Reading side-chain changes in a minibinder against a polyketide cyclase

The surface this binder covers, on a polyketide cyclase from Alphaproteobacteria, is mostly greasy. Loops and a helical stretch offer leucine, methionine and phenylalanine, and a neighboring strand region adds positive charge. Every structure and binding effect described here is predicted by computer, not measured.

Target sequence: MRQVKTSINIGCSPGDIWRVLMDFPAYADWNPYIEQIVGVPAPGHKLRVTFTLPNGKRKIVRPRVSKLDIRRELRWYSSGFLPGMLRSEYVIRIVSRGAMGSTFYQDQIFSGLMLPLMAGGLLANAQGGLEAMNEALKRRCEDGPEMIEAPYPEALAQPA

Starting binder, 87 residues: MNLDDYTKEELKEMPEEEFQVILKVYGISEKKLKKMLKIIYKELKKEYDKLYKKIKKGEDISREEYDLFYRIKIFILAIEKYLKENQ

Co-folded model of the target and the binder:
Amino acid sequence: MRQVKTSINIGCSPGDIWRVLMDFPAYADWNPYIEQIVGVPAPGHKLRVTFTLPNGKRKIVRPRVSKLDIRRELRWYSSGFLPGMLRSEYVIRIVSRGAMGSTFYQDQIFSGLMLPLMAGGLLANAQGGLEAMNEALKRRCEDGPEMIEAPYPEALAQPA
Amino acid sequence: MNLDDYTKEELKEMPEEEFQVILKVYGISEKKLKKMLKIIYKELKKEYDKLYKKIKKGEDISREEYDLFYRIKIFILAIEKYLKENQ
Repeated sequence: MRQVKTSINIGCSPGDIWRVLMDFPAYADWNPYIEQIVGVPAPGHKLRVTFTLPNGKRKIVRPRVSKLDIRRELRWYSSGFLPGMLRSEYVIRIVSRGAMGSTFYQDQIFSGLMLPLMAGGLLANAQGGLEAMNEALKRRCEDGPEMIEAPYPEALAQPA
Repeated sequence: MNLDDYTKEELKEMPEEEFQVILKVYGISEKKLKKMLKIIYKELKKEYDKLYKKIKKGEDISREEYDLFYRIKIFILAIEKYLKENQ
């Protein structure tokens, strides 16, 4: 089993952070790692999740939600075609720091027989992606939407 | 994964699609993938033969065991095809 564990302090309440995280239609506006989530984030339901990896590649997965604890935790996993080959799990958690805001935890966990072959790429992409998402989430929660000034590709492509 | 959500054609192509993700998305060499698939093939063949003996003897098997047997069969065939085409 290999895992990447990250955290970041965000100067917002768990409820404010949760609202941003559950606004799936807006993900493309701010999230450099998870471009899209489609589906109902309830235990047992499948989602369609599009990752934009730090290496420039896109990966679409169809995980199943294993846990939803509103304003506290969302967890999902996927196992691919054959169980035991490669399992990935994605976890977010929010812990209140009271008046100081919250700590946001974000982890990816990998296991399975394919892991020795793939671990380098899986871990590196997860580390970079999770850290980039952490910073983007912090900015969106604390400062508001970054996409206001240039929601379409480059202001250079279109006059303001 | 629920097998009932997919057609037979979709299921048969899934292992090859996973091999392509390994090669194209993660940039793993064909040589490294081939080596790993040979190791996995040996382990999957053992599990396949174990389940096949249960089925042939008429032992009761669960829906989950039958689904696993079917997935292992498809995966083994995909490995054989990949190794044959990439000698």

Three binder helices meet this surface. The first and third surround target Phe81, the first also reaches target Lys57, Lys59 and Met118, and the second lies against target Leu82, Met85, Met114 and Leu117. All changes are in the binder, and each design is compared with its parent, the best design up to that point.

Binder Met36, in the second helix, rests on target Leu117, and binder Phe75, in the third, on target Phe81, Leu82 and Met85. If only gains in predicted binding count, does p.Met36Arg/p.Phe75Tyr qualify? It does: predicted binding goes up, and this design becomes the parent. Arg36 keeps the Leu117 contact, adds target Pro116 and hydrogen-bonds to the backbone of target Leu113. Tyr75 holds Leu82 and Met85 but gives up Phe81. Elsewhere, binder Ile28, Ile40 and Ile72 gain contacts with target Met118, Leu113 and Leu82, respectively. Arginine plausibly suits this spot because its stalk can pack while its tip donates a hydrogen bond, though the two changes share the credit.

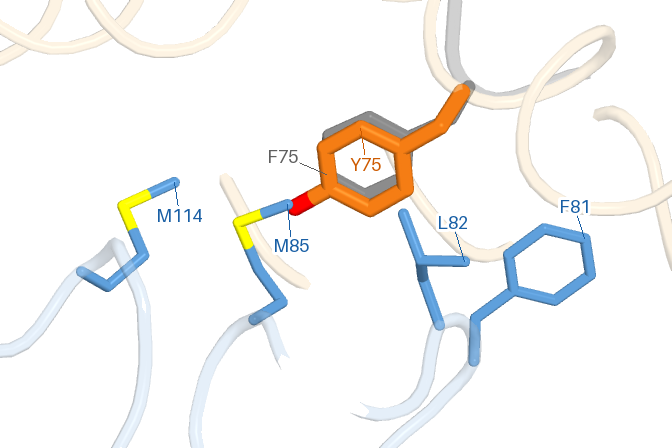
The p.Phe75Tyr change near target Phe81, Leu82, Met85 and Met114, with the old side chain gray, the new one orange and target residues blue. The close-ups each come from a single predicted structure, whose polar contacts are dashed; the text counts only contacts that most of the models share.

Binder Leu44, in the second helix, contacts target Leu82 and Met85, while Leu68, in the third, only grazes Leu82. With p.Leu44Phe/p.Leu68Phe, would predicted binding suffer? Yes, severely, and the parent stays. No reliable bound arrangement emerges, so there are no new contacts to read. Both changes keep the hydrophobic character, which suggests that a rigid ring may be too bulky at one or both positions.

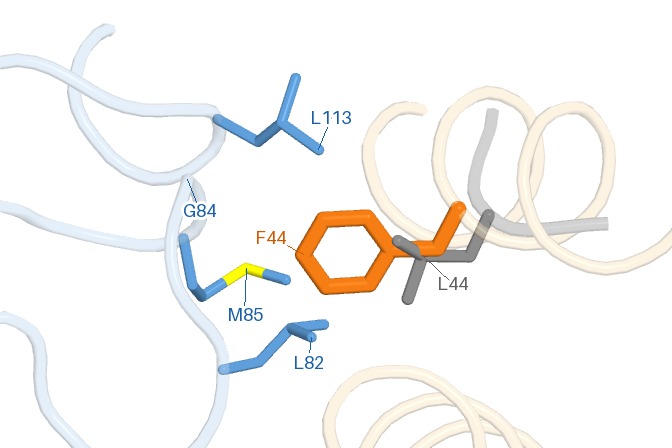
The p.Leu44Phe change, overlaid on the parent's pose, near target Leu82, Gly84, Met85 and Leu113.

Binder Tyr6, in a loop, has no lasting contact with the target, and Leu11, in the first helix, lies against target Phe81. Is p.Tyr6Leu/p.Leu11Lys expected to make the binder engage more strongly? No, much less strongly. The binder shifts, neither new residue holds the target, and binder Met1 also loses Phe81. Putting a charge into the greasy wall around that ring is a likely cause, although Tyr6 may matter to the binder's own fold.

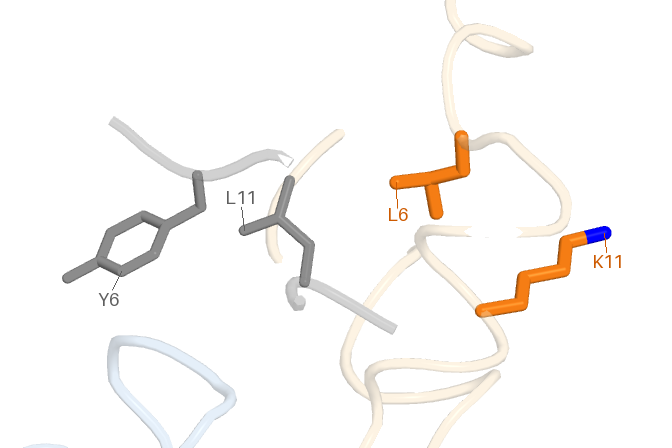
The p.Tyr6Leu/p.Leu11Lys changes, with the old binder overlaid on the new pose and no target residue near enough to draw.

Binder Lys32, in the second helix, brushes target Leu117, and Tyr75 sits on target Leu82 and Met85. Is p.Lys32Glu/p.Tyr75Arg predicted to bind worse than the parent? Yes, far worse. The modelling cannot place the binder with confidence. Arginine at 75 would bring a charge onto a hydrophobic patch that an aromatic ring covered, and the charge reversal at 32 may add to the cost.

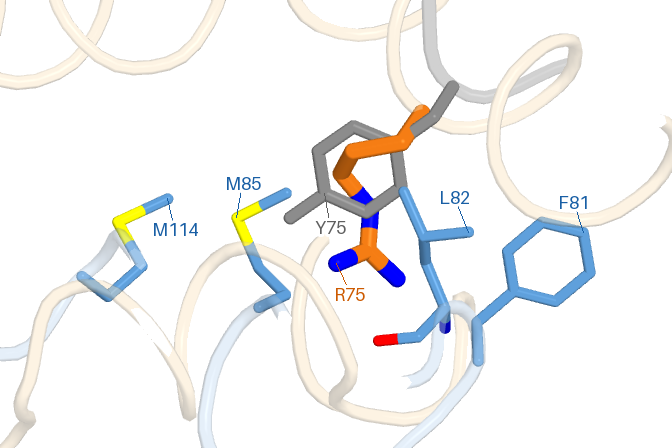
The p.Tyr75Arg change, overlaid on the parent's pose, near target Phe81, Leu82, Met85 and Met114.

Binder Pro15 and Ile74 both touch target Phe81. In the first helix, Lys24 skims target Lys57, and Val25 lightly meets target Leu53, Asn55, Lys57 and Arg58. Does p.Pro15Val/p.Lys24Glu/p.Val25Glu/p.Ile74Phe qualify as a predicted improvement? It doesn't; computed binding falls steeply. Val15 and Phe74 still touch Phe81, joined by binder Leu3. Glutamates might seem natural partners for the target's lysines, yet both only graze Lys57, with Glu25 also brushing Lys59. The contacts do not reveal which change causes the loss.

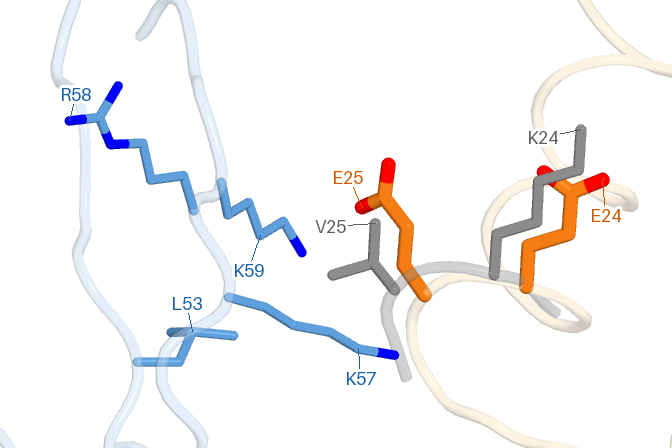
The p.Lys24Glu/p.Val25Glu changes near target Leu53, Lys57, Arg58 and Lys59.

In the third helix, binder Arg71 lies against target Phe81 and hydrogen-bonds to its backbone, while Ile72 contacts target Leu82. Would modelled binding suffer under p.Arg71His/p.Ile72Met? Yes, badly, and no dependable complex is found. Histidine is shorter than arginine and may be unable to cover the ring and reach the backbone at once, though the methionine could also contribute.

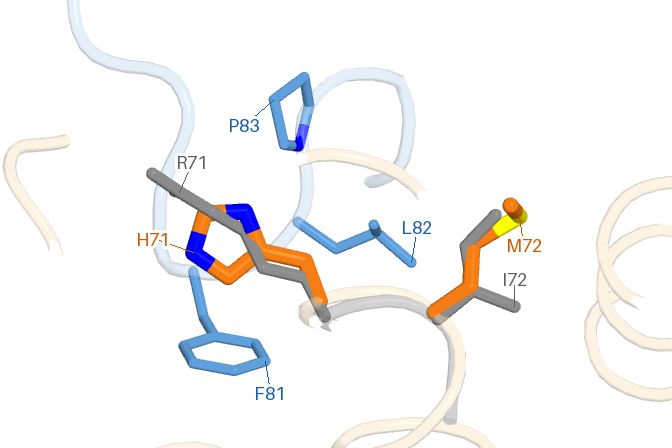
The p.Arg71His/p.Ile72Met changes, overlaid on the parent's pose, near target Phe81, Leu82 and Pro83.

Binder Met14 and Arg71 flank target Phe81, Lys24 skims target Lys57, and Arg36 holds target Leu113, Pro116 and Leu117. Will p.Met14Leu/p.Lys24Pro/p.Arg36Gln/p.Arg71Glu give a stronger predicted grip? No, a much weaker one. The binder docks differently, with Leu14, Pro24 and Gln36 all out of steady contact. Glu71 touches target Gly80, Phe81 and Leu82 and hydrogen-bonds to the backbone of the latter two, but local gains need not make a better interface. Losing both arginines probably hurts, and proline may disturb the first helix.

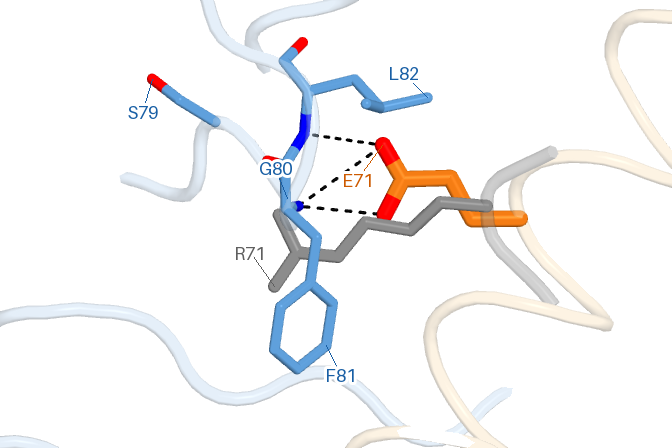
The p.Arg71Glu change, with the old binder overlaid on the new pose, near target Ser79, Gly80, Phe81 and Leu82.

Binder Tyr6 makes no steady target contact, and Lys32 has only its light touch on target Leu117. Is p.Tyr6Phe/p.Lys32Met a worse binder than the parent in the prediction? Yes, by a wide margin, and its placement is uncertain. The parent's contacts do not explain so large a loss. The tyrosine hydroxyl or the positive charge may play a part that target contacts alone do not show.

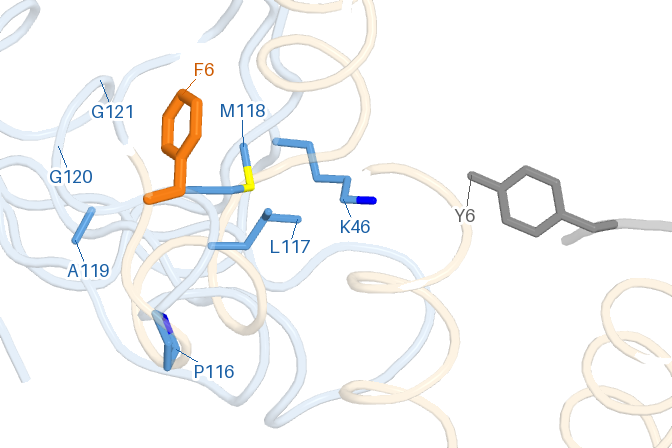
The p.Tyr6Phe change, overlaid on the parent's pose, with target Lys46 and Pro116 through Gly121.

Binder Pro15 touches target Phe81, Lys24 and Lys32 graze target Lys57 and Leu117 respectively, and Glu43, in the second helix, has no steady partner on the target. Does p.Pro15Val/p.Lys24Asn/p.Lys32Arg/p.Glu43Ile count as a predicted gain? It does; computed binding rises, and this design is the new parent. Val15 and Asn24 keep their predecessors' contacts. Arg32 lies along Leu117 and hydrogen-bonds to its backbone, and Ile43 reaches target Leu113. These added contacts are the likeliest source of the gain, but no change is isolated. Val15 also appeared in a much poorer design, so it does not ensure improvement.

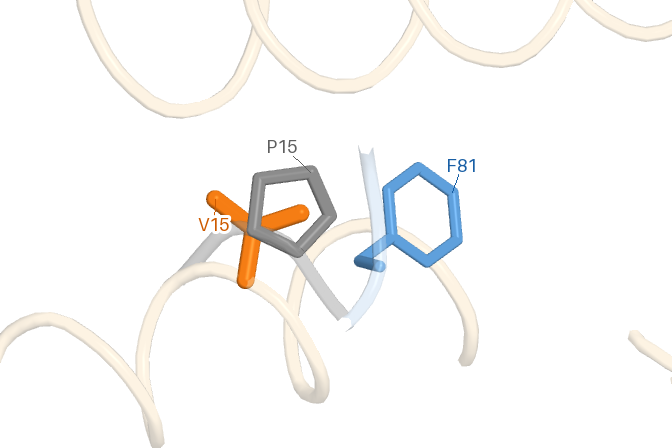
The p.Pro15Val change beside target Phe81.

Binder Glu18, in the first helix, hydrogen-bonds to the backbone of target Phe81. Asn24 brushes target Lys57, Leu68 grazes target Leu82, and Ile72 rests on that same leucine. If p.Glu18Phe/p.Asn24Asp/p.Leu68Gln/p.Ile72Pro is made, does predicted binding suffer? Yes, greatly, with no trustworthy pose. Phenylalanine cannot make the glutamate's hydrogen bond, and proline may kink the third helix, so there is more than one plausible cause.

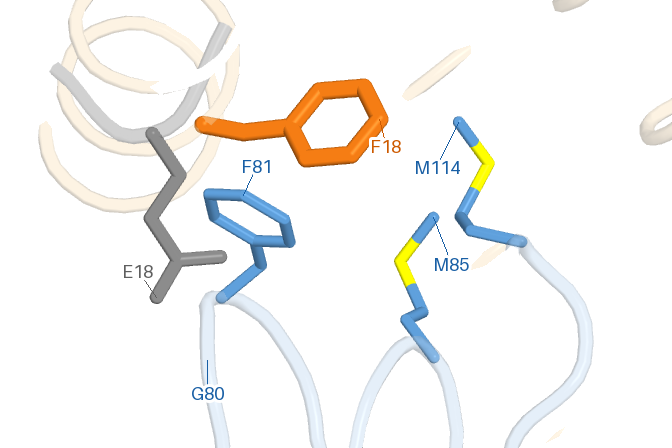
The p.Glu18Phe change near target Gly80, Phe81, Met85 and Met114.

Binder Leu11 and Val15 contact target Phe81, Leu68 skims target Leu82, and Ile40, in the second helix, fits against target Met85, Leu113 and Met114. Is the binder expected to hold on more strongly with p.Leu11Asp/p.Val15Leu/p.Ile40Phe/p.Leu68Val? No, far less strongly, and no convincing complex results. Aspartate, like the earlier lysine, puts a charge beside the Phe81 ring, and Phe40 may overfill its space. Either could be responsible.

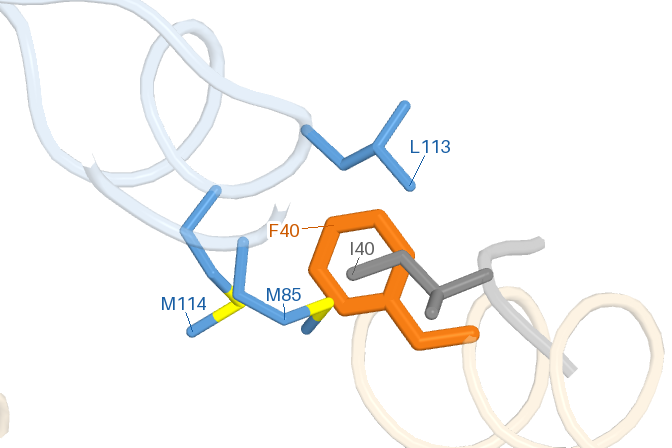
The p.Ile40Phe change near target Met85, Leu113 and Met114.

Binder Val15 touches target Phe81, Asn24 grazes target Lys57, and Ile43 meets target Leu113. Val25 rests on Lys57 while its backbone hydrogen-bonds to target Asn55. Does p.Val15Ile/p.Asn24Glu/p.Val25Tyr/p.Ile43Tyr fall below the parent in predicted binding? Yes, far below. Ile15 and Tyr43 keep their partners, and Glu24 only skims Asn55 and Lys57. Tyr25 trades the valine's contacts for target Leu53, which binder Tyr26 loses. The larger ring may displace its neighbor, though the other changes cannot be excluded.

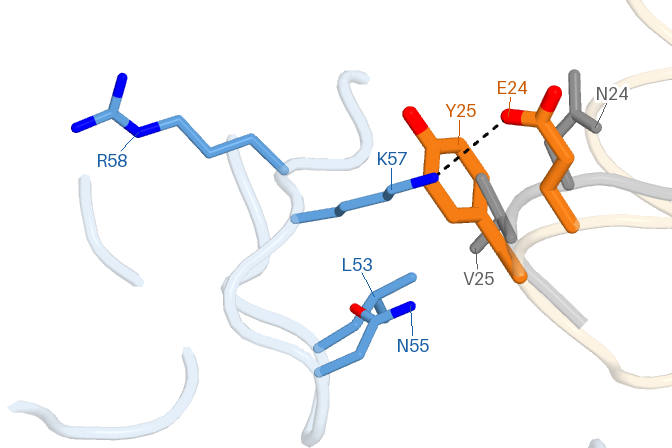
The p.Asn24Glu/p.Val25Tyr changes near target Leu53, Asn55, Lys57 and Arg58.

Binder Glu18 bonds to the backbone of target Phe81, and Ile72 contacts target Leu82. Does p.Glu18Asp/p.Ile72Phe meet the test of better predicted binding? It doesn't; the prediction drops sharply. Phe72 still meets Leu82, but Asp18 only brushes target Gly80, Phe81 and Leu82, and the hydrogen bond is gone. Aspartate has the same charge but is one carbon shorter, so reach probably matters, although the added bulk at 72 may also count.

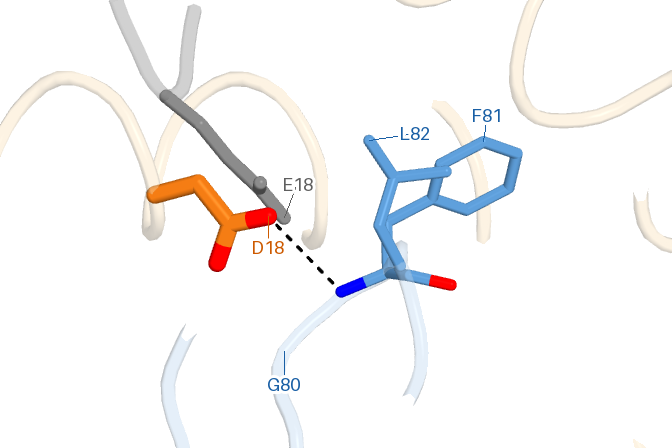
The p.Glu18Asp change near target Gly80, Phe81 and Leu82.

Binder Ile22, in the first helix, spans target Met114 and Met118, and Arg32 grips target Leu117. Would p.Ile22Val/p.Arg32Asn harm modelled binding? Yes, a great deal. Val22 reaches only Met114, and Asn32 loses steady contact. Binder Val25 gains target Leu53 but loses its bond to target Asn55, and Tyr26 no longer packs against target Leu53 or Lys59. Both replacements are shorter, and they seem to loosen the fit beyond their own positions.

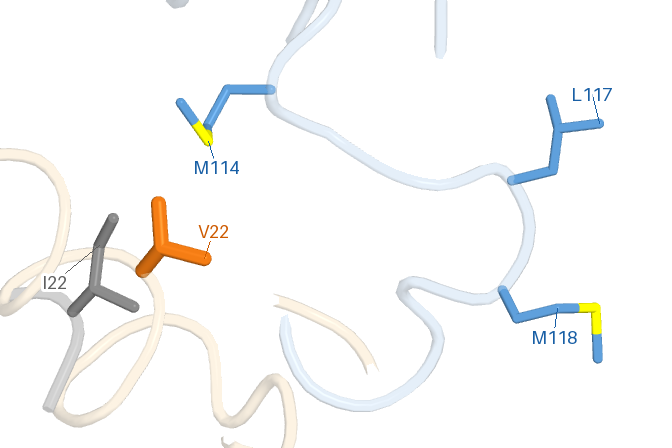
The p.Ile22Val change near target Met114, Leu117 and Met118.

Binder Met14 touches target Phe81, and Ile28, in the loop after the first helix, covers target Leu117 and Met118. Is p.Met14Arg/p.Ile28Leu predicted to strengthen the interaction? No, to weaken it greatly. Neither new residue keeps a steady contact. Binder Met1 also loses Phe81, Tyr26 loses target Gly121, and Arg32 loses its hydrogen bond. Leucine at 14 was likewise out of contact, so methionine's flexible, uncharged chain may fit best there, and the branching of Ile28 may matter too.

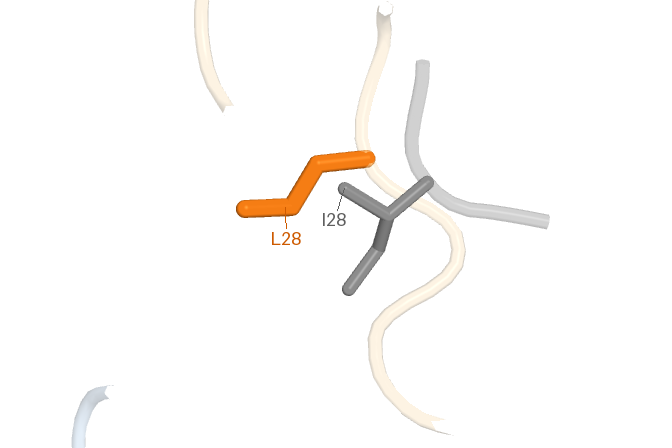
The p.Ile28Leu change, with the old binder overlaid on the new pose and no target residue near enough to draw.

Binder Leu11 and Arg71 both lie against target Phe81, and the arginine also bonds to its backbone. Is p.Leu11Val/p.Arg71His worse than the parent in computed binding? Yes, much worse, with no reliable placement. Both changes shorten side chains around the same ring, which may leave it poorly enclosed. Histidine at 71 has now appeared with different partners and the same result, which casts suspicion on it without isolating it.

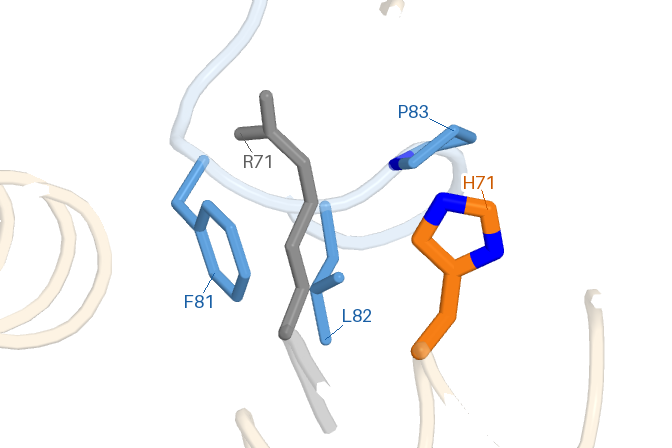
The p.Arg71His change, overlaid on the parent's pose, near target Phe81, Leu82 and Pro83.

The best design overall carries p.Pro15Val/p.Lys24Asn/p.Lys32Arg/p.Met36Arg/p.Glu43Ile/p.Phe75Tyr. It is predicted to bind better than the starting binder, and its interface is modelled with confidence.

Final binder: MNLDDYTKEELKEMVEEEFQVILNVYGISEKRLKKRLKIIYKILKKEYDKLYKKIKKGEDISREEYDLFYRIKIYILAIEKYLKENQ

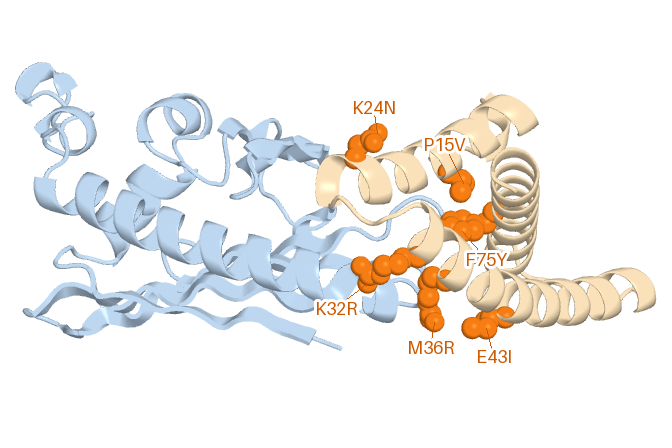
The whole final complex, with the target pale blue, the binder pale orange and side chains that differ from the start as orange spheres.

Since changes always came in groups, the preferences at single positions remain inferences. The predictions favor enclosing target Phe81 with hydrophobic binder residues at 1, 3, 11, 14, 15 and 74, while the long side chains of Glu18 and Arg71 bond to its backbone. They favor covering target Leu82 and Met85 with binder Leu44, Ile72 and an aromatic ring at 75. Along target Leu113 to Met118, they favor isoleucines at binder positions 22, 28, 40 and 43, with arginines at 32 and 36 that both pack and bond to the backbone. Binder Val25 and Tyr26 hold the strand side, the tyrosine hydrogen-bonding to target Lys59 and reaching Met118, Gly121 and Leu122.

The predictions disfavor designs that put charges at binder positions 11, 14 or 75, shorten 18, 22, 32 or 71, add bulky rings at 25, 40, 44 or 72, or introduce prolines within helices. Acids at 24 and 25 bring no evident reward from the nearby target lysines, and even Tyr6 and Leu68, with little or no target contact, appear safest left alone.